Mutating a minibinder against a Bacillaceae lipocalin-like domain-containing protein

Target sequence, possibly one domain of the protein: MKRFMLFIILLFVLSACQSEPPKTKFIGETENWKAIAEVKTEEKKNKFILQYKGNEINSIGEFEFKLSSSNGQWGMGAIELNSDGTFKEENKNADTLSIFKASEKNVTIKWNDKEETFSLN

Starting minibinder, 93 residues: SEVRRELDEILYGEEGYRLRPYRPRIERIIERIVRLHRLQRSPAARDPRVRREIRDEFIRTNRELREIYRGAPPEAQILLRRIMHYPSWSFQN

The two are predicted to dock like this:
Amino acid sequence: MKRFMLFIILLFVLSACQSEPPKTKFIGETENWKAIAEVKTEEKKNKFILQYKGNEINSIGEFEFKLSSSNGQWGMGAIELNSDGTFKEENKNADTLSIFKASEKNVTIKWNDKEETFSLN
Amino acid sequence: SEVRRELDEILYGEEGYRLRPYRPRIERIIERIVRLHRLQRSPAARDPRVRREIRDEFIRTNRELREIYRGAPPEAQILLRRIMHYPSWSFQN
């Protein structure tokens, strides 16, 4: 009886310590764009990737993006896609980390007088 | 600050002579960015209109840096890419 109860208590303690690992990668897309926001916890880095989904990469020109959450906003403007249709940015800024860690995030992209907003999940 | 020291290593370090024709413009850009970061942390940045102006100024400043990049020879462009990838060129609030 006492040994069985101790075993059951130990099982509860182990279960109570089990939690889902924090989500580190958030992905979203629209007709024209795919975005990935990733937290590299061990390196204390944030990685942001945009991919234009269309074929006319050179038609995009200068664009602007904003990553928005309850913890703040982070973005850049007057940027251009790489020749493969991507934009990639890493940073180690602690203030930006809280934005990337937020469970609910949106990306807004502005280009050629167009605008799209979509969630990252 | 730490960002200024890292930029000085690029501008004035061993390879920095390749940026000499662009240094006056780059220095003005850095001064502007430092002021924008200070303003961004100030009480004035609680006003949404001020936040929009700060964002617009970050974008204009980044555009000027990219114009320097586009006009530079390849050996200078390598160093300019290191400068352009610093997180200080992005807005945040």
């Amino acid at each position: 009886m006492k040994r069985f109860m101790l075993f059951i208590i130990l099982l509860f303690v182990l279960s109570a310590c089990q939690s889902e690992p924090p989500k580190t990668k958030f992905i979203g897309e629209t007709e024209n764009w795919k975005a990935i926001a990733e937290v590299k916890t061990e390196e204390k880095k944030n990685k942001f990737i945009l991919q234009y989904k269309g074929n006319e990469i050179n038609s995009i020109g200068e664009f602007e993006f904003k990553l928005s959450s309850s913890n703040g906003q982070w973005g850049m403007g007057a940027i251009e896609l790489n020749s493969d249709g991507t934009f990639k940015e890493e940073n180690k800024n602690a203030d930006t980390l809280s934005i990337f860690k937020a469970s609910e995030k949106n990306v807004t992209i502005k280009w050629n007088d167009k605008e799209e907003t979509f969630s990252l999940n | 600050s730490e960002v200024r020291r890292e930029l000085d290593e690029i501008l004035y370090g061993e390879e920095g002579y390749r940026l000499r024709p662009y240094r006056p413009r780059i220095e003005r850009i850095i001064e502007r960015i430092v002021r924008l970061h200070r303003l961004q942390r100030s009480p004035a940045a609680r006003d949404p209109r001020v936040r929009r102006e700060i964002r617009d100024e970050f974008i204009r400043t980044n555009r000027e840096l990219r114009e320097i990049y586009r006009g530079a020879p390849p050996e200078a462009q390598i160093l300019l890419r290191r400068i352009m990838h610093y997180p200080s060129w992005s807005f945040q609030n």

The site lay mainly on the target's strands around Gln73 to Ala78, beside the acidic loop residues Glu62 and Glu80. The binder's fourth helix offered arginines to those acids, while its C-terminal strand paired with the target's backbone. All structures and outcomes here came from computation, and none was measured in an assay.

Trial 1 put tyrosine in place of Asn62, glutamate in place of Ser90, aspartate in place of Phe91 and proline in place of Gln92. The variant was predicted to bind far more weakly, so the starting design remained the incumbent. No reliable pose emerged. Acids and a proline may have disrupted the pairing strand, but no single mutation could be blamed.

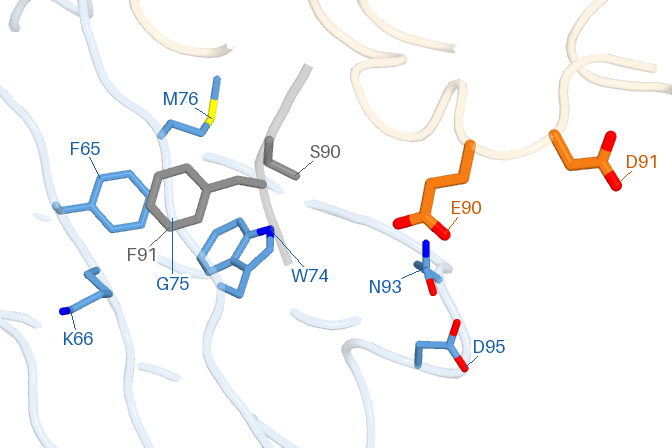
Glutamate in place of Ser90 and aspartate in place of Phe91, overlaid on the earlier pose near target Trp74 and Met76, with old side chains gray, new ones orange and target residues blue. The close-ups each come from a single predicted structure, whose polar contacts are dashed; the text counts only contacts that most of the models share.

Trial 2, tryptophan in place of Phe91, was expected to enhance affinity greatly and became the incumbent. Both rings lay against target Lys66 and Gly75, and backbone pairing with Gly75 persisted. Tryptophan traded target Met76 for Gln73 and Trp74 and added a hydrogen bond to the Gly75 backbone. Its broader ring and NH donor probably suited this exposed strand.

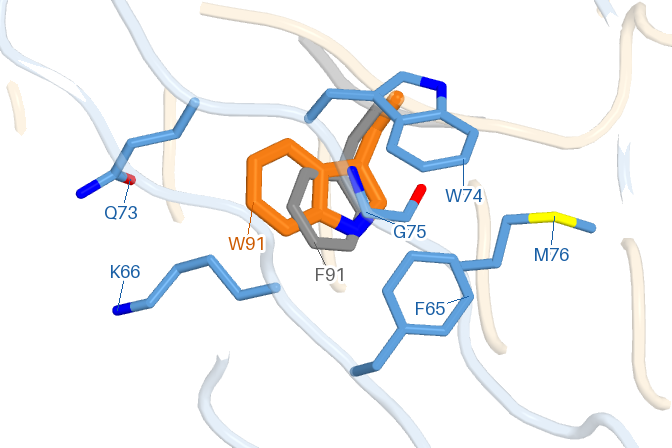
Tryptophan in place of Phe91, with target Lys66, Gln73, Trp74 and Gly75.

In trial 3, aspartate in place of Arg70 was predicted to be strongly deleterious. Arginine had formed salt bridges with target Glu62 and Glu80, whereas aspartate made no lasting contact. Those acids likely repelled it.

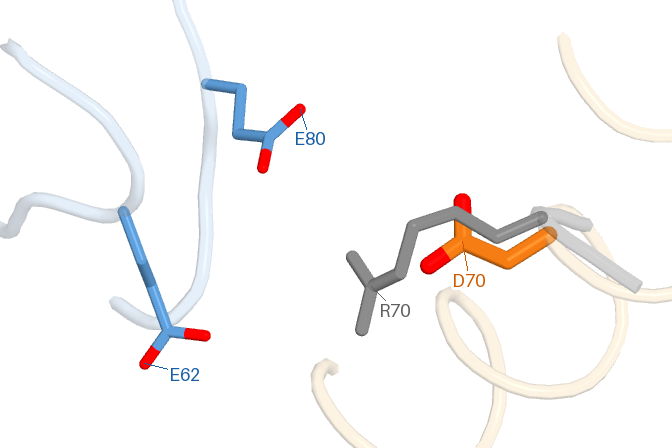
Aspartate in place of Arg70, with target Glu62 and Glu80.

Trial 4, isoleucine in place of Arg63, was computed to be highly unfavorable. Contact with target Ala78 survived, but the salt bridge to Glu62 did not, suggesting that nonpolar contact alone was insufficient here.

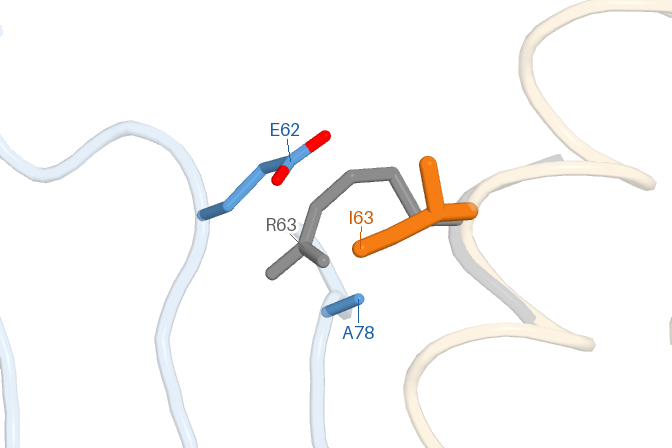
Isoleucine in place of Arg63, with target Glu62 and Ala78.

Trial 5 combined glutamine in place of Arg55, alanine in place of Ile59, phenylalanine in place of Ser90 and phenylalanine in place of Trp91. It was expected to reduce affinity sharply. Among the replaced residues, Ile59 had rested on target Gly77 and Ser90 had hydrogen-bonded to target Trp74. The variant could not be placed reliably, leaving the cause unresolved.

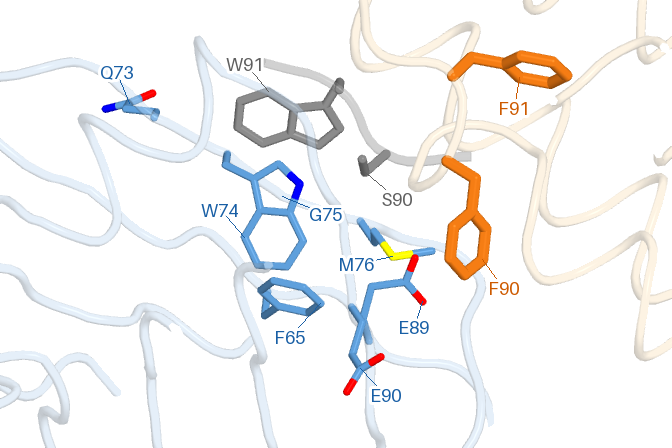
Phenylalanine in place of both Trp91 and Ser90, overlaid on the earlier pose near target Gln73, Trp74 and Met76.

With proline in place of Ser88, trial 6 was predicted to bind far more tightly and became the incumbent. This loop position had made no stable contact, but now lay against target Trp74 and Met76. The pose shifted, leaving binder Trp89 paired with target Gly75 and binder Trp91 with target Gln73. Binder Asn62 gained a hydrogen bond to the backbone of target Ala78, although binder Arg70 lost its bridge to target Glu80. The gain may have owed more to this new seating than to proline's particular chemistry.

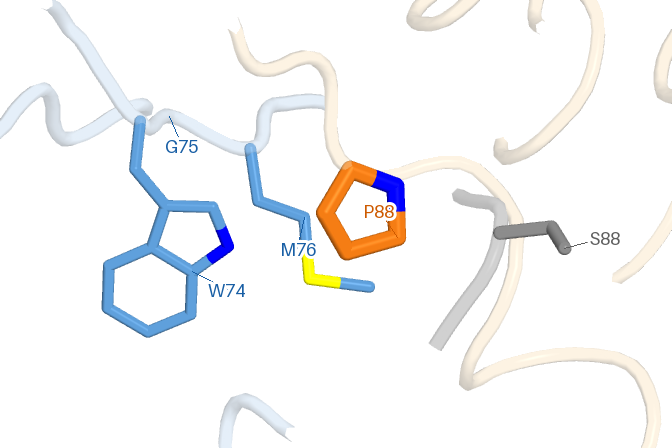
Proline in place of Ser88, with the old binder overlaid on the new pose near target Trp74 and Met76.

Trial 7, tyrosine in place of Arg66, was predicted to be very damaging. Tyrosine hydrogen-bonded to target Glu80 but gave up arginine's salt bridge to Glu62 and hydrogen bond to the Ala78 backbone. Binder Arg41 also lost its bridge to target Asp95. Losing the backbone bond plausibly loosened the helix.

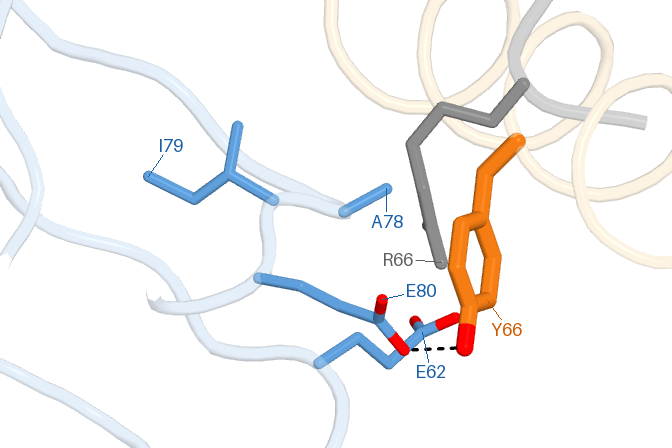
Tyrosine in place of Arg66, with target Glu62, Ala78 and Glu80.

In trial 8, asparagine in place of Arg55 was predicted to be neutral and was not kept. Arginine had bridged to target Glu64 while sitting near the positive Lys110, and asparagine only grazed target Gln73. Removing an attraction and a repulsion together may have balanced out. The bridges from binder Arg41 and Arg66 also disappeared, suggesting that neither was essential.

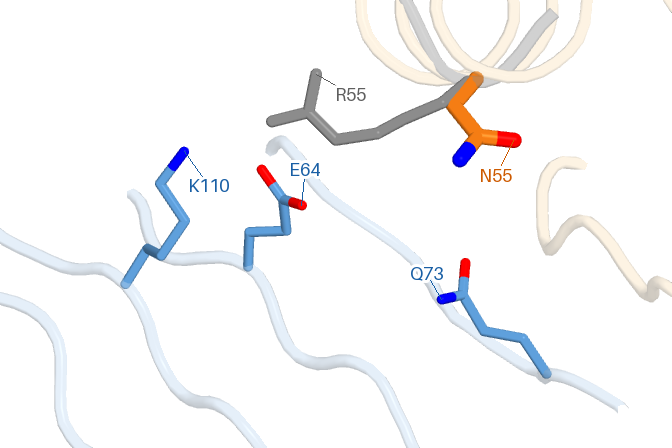
Asparagine in place of Arg55, with target Glu64, Gln73 and Lys110.

Trial 9, phenylalanine in place of His85, was computed to be unfavorable. This fifth-helix position exchanged a hydrogen bond to target Glu89 for contact with Glu90 and Asn91. Such polar neighbors probably suited a nonpolar ring less well.

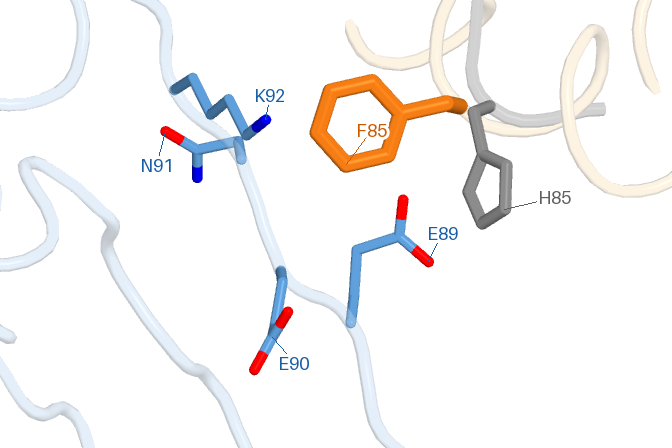
Phenylalanine in place of His85, with target Glu89, Glu90 and Asn91.

Lysine in place of Arg63, in trial 10, was expected to reduce affinity greatly. Despite keeping the charge and the contact with target Ala78, lysine lost the bridge to Glu62, and the pose moved. As isoleucine had also lost that bridge, arginine's reach and forked tip seemed to matter.

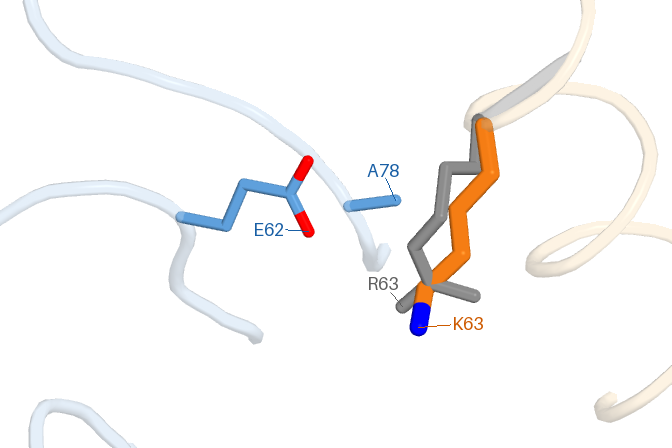
Lysine in place of Arg63, with target Glu62 and Ala78.

Trial 11, serine in place of Asn62, was predicted to bind much more weakly. Asparagine had hydrogen-bonded to the backbone of target Gly77 and Ala78, while serine scarcely reached Gly77. The binder shifted, and its Pro88 left target Trp74 and Met76. Serine was probably too short to anchor the helix.

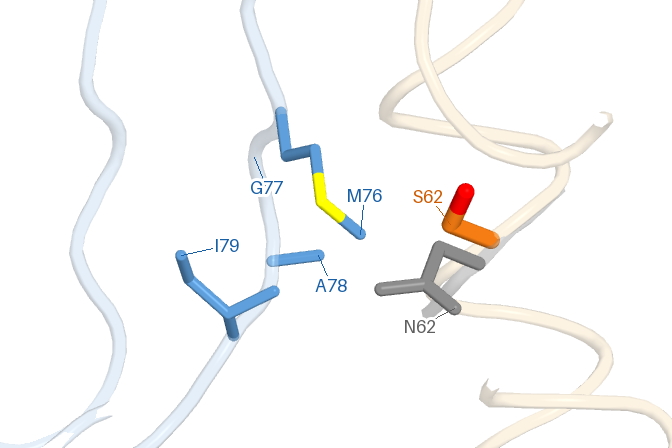
Serine in place of Asn62, with target Gly77 and Ala78.

In trial 12, asparagine in place of His85 was predicted to be strongly deleterious. The hydrogen bond to target Glu89 vanished, the new side chain found no consistent partner, and the pose changed. Together with the phenylalanine result, this suggested a need for both polarity and reach.

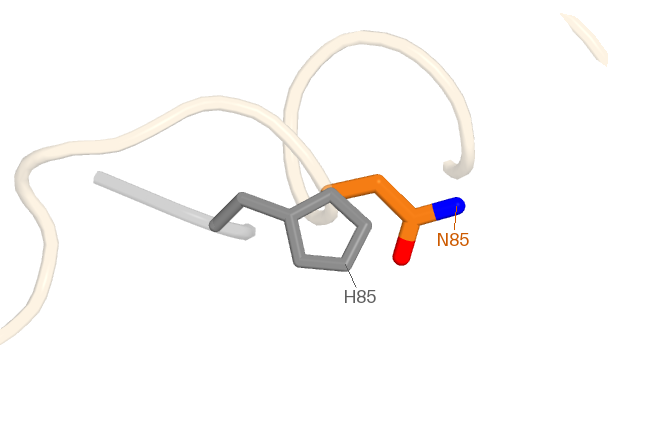
Asparagine in place of His85, with the old binder overlaid on the new pose and no target residue near enough to draw.

Trial 13, lysine in place of Arg55, was predicted to be tolerated without gain, and the incumbent stayed. Lysine reproduced both the bridge to target Glu64 and the proximity to Lys110, consistent with a permissive position.

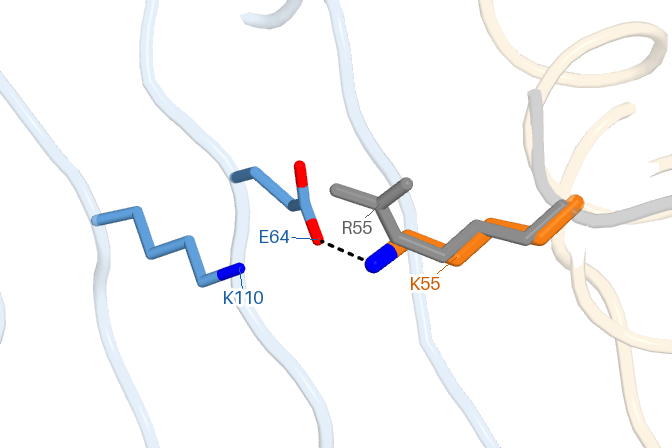
Lysine in place of Arg55, with target Glu64 and Lys110.

Trial 14 introduced threonine in place of Pro87, tyrosine in place of Trp89, glutamine in place of Ser90 and phenylalanine in place of Trp91. The set was predicted to be advantageous and became the incumbent. Glutamine kept serine's contact with target Trp74, lost its hydrogen bond to target Asn93, and reached Asp95 and Thr96. The smaller aromatics touched less of the target but preserved backbone pairing with Gly75 and Gln73. Threonine brushed target Met76, and binder Arg70 regained its bridge to target Glu80. No mutation could be credited alone, though tryptophan at binder position 91 appeared dispensable in this setting.

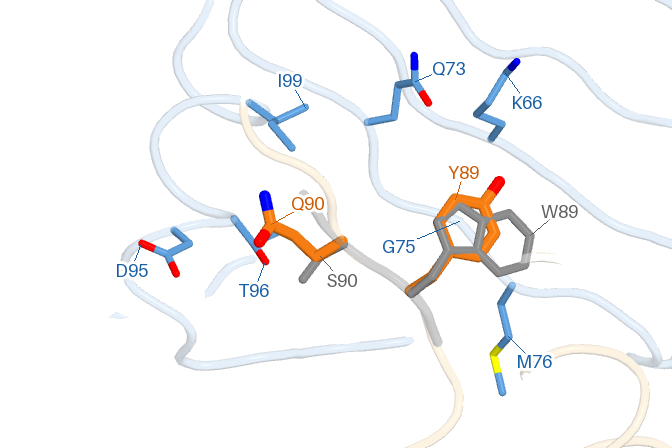
Tyrosine in place of Trp89 and glutamine in place of Ser90, with target Gly75, Asp95 and Thr96.

Trial 15 brought threonine in place of Ile59, glutamine in place of Arg66, glutamine in place of His85 and histidine in place of Phe91. It was computed to be highly unfavorable. The old residues had engaged target Gly77, Ala78, Glu89 and Gln73, respectively. Disturbing several anchors at once may explain the result, but there was no dependable pose to inspect.

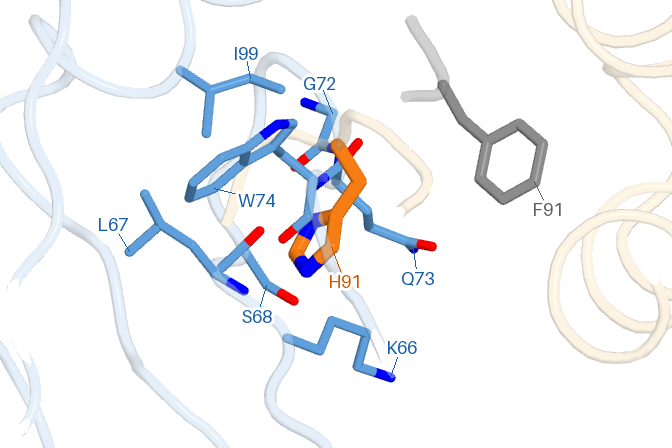
Histidine in place of Phe91, overlaid on the earlier pose near target Lys66, Gln73 and Trp74.

In trial 16, serine in place of Pro88 was predicted to be neutral, and proline was retained. Serine lost contact with target Glu89 but stayed against Trp74 and Met76 and hydrogen-bonded to Trp74. Binder Tyr89 gained a hydrogen bond to target Glu64. With the neighboring residues changed, the loop apparently no longer needed proline to sit there.

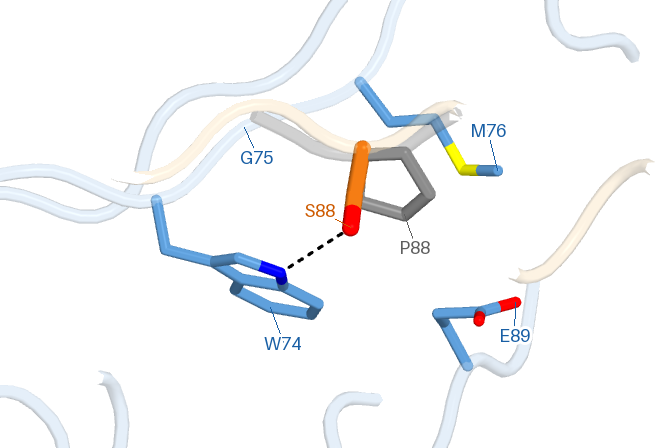
Serine in place of Pro88, with target Trp74, Met76 and Glu89.

Trial 17 put phenylalanine in place of Arg70, isoleucine in place of Met84, phenylalanine in place of His85 and serine in place of Phe91. The combination was predicted to bind far more weakly. It removed the polar partners of target Glu80 and Glu89, which may have contributed, but the pose was too uncertain to explain the loss.

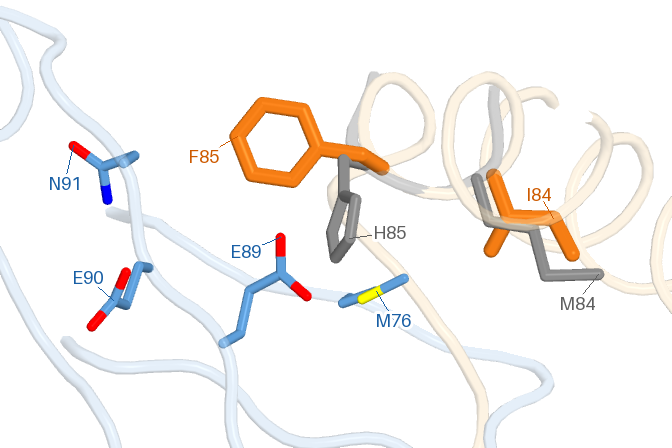
Phenylalanine in place of His85 and isoleucine in place of Met84, overlaid on the earlier pose near target Met76 and Glu89.

The best design came from trial 14 and was predicted to bind far more tightly than the start. It carried Thr87, Pro88, Tyr89 and Gln90, with position 91 back at phenylalanine.

Final sequence: SEVRRELDEILYGEEGYRLRPYRPRIERIIERIVRLHRLQRSPAARDPRVRREIRDEFIRTNRELREIYRGAPPEAQILLRRIMHYTPYQFQN

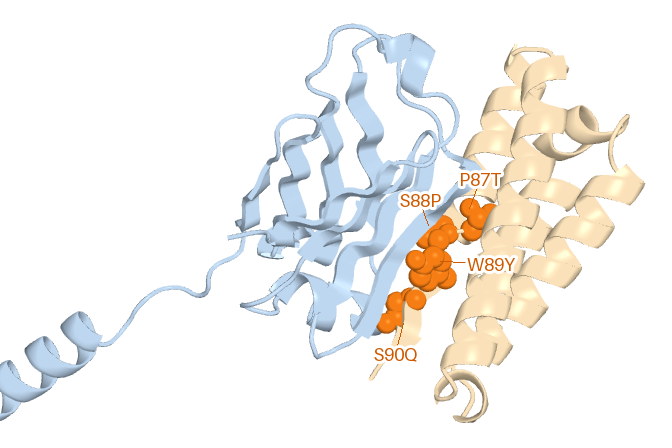
The final complex, with the target pale blue, the binder pale orange and side chains that differ from the start as orange spheres.

Overall, the predictions favored a binder with well-matched polar anchors on its helices. Its Asn62 and Arg66 hydrogen-bonded to the target backbone around Gly77 and Ala78, while its Arg63, Arg70 and His85 met target Glu62, Glu80 and Glu89, respectively. They also favored a small residue at binder position 88 against target Trp74 and Met76, followed by a strand whose aromatic residues 89 and 91 paired through the backbone with target Gly75 and Gln73. Binder position 55 accepted other polar side chains. The predictions argued against placing an acid opposite the target's glutamates, shortening the polar anchors or replacing them with nonpolar or bulky aromatic residues, and treating lysine as equivalent to the binder's Arg63.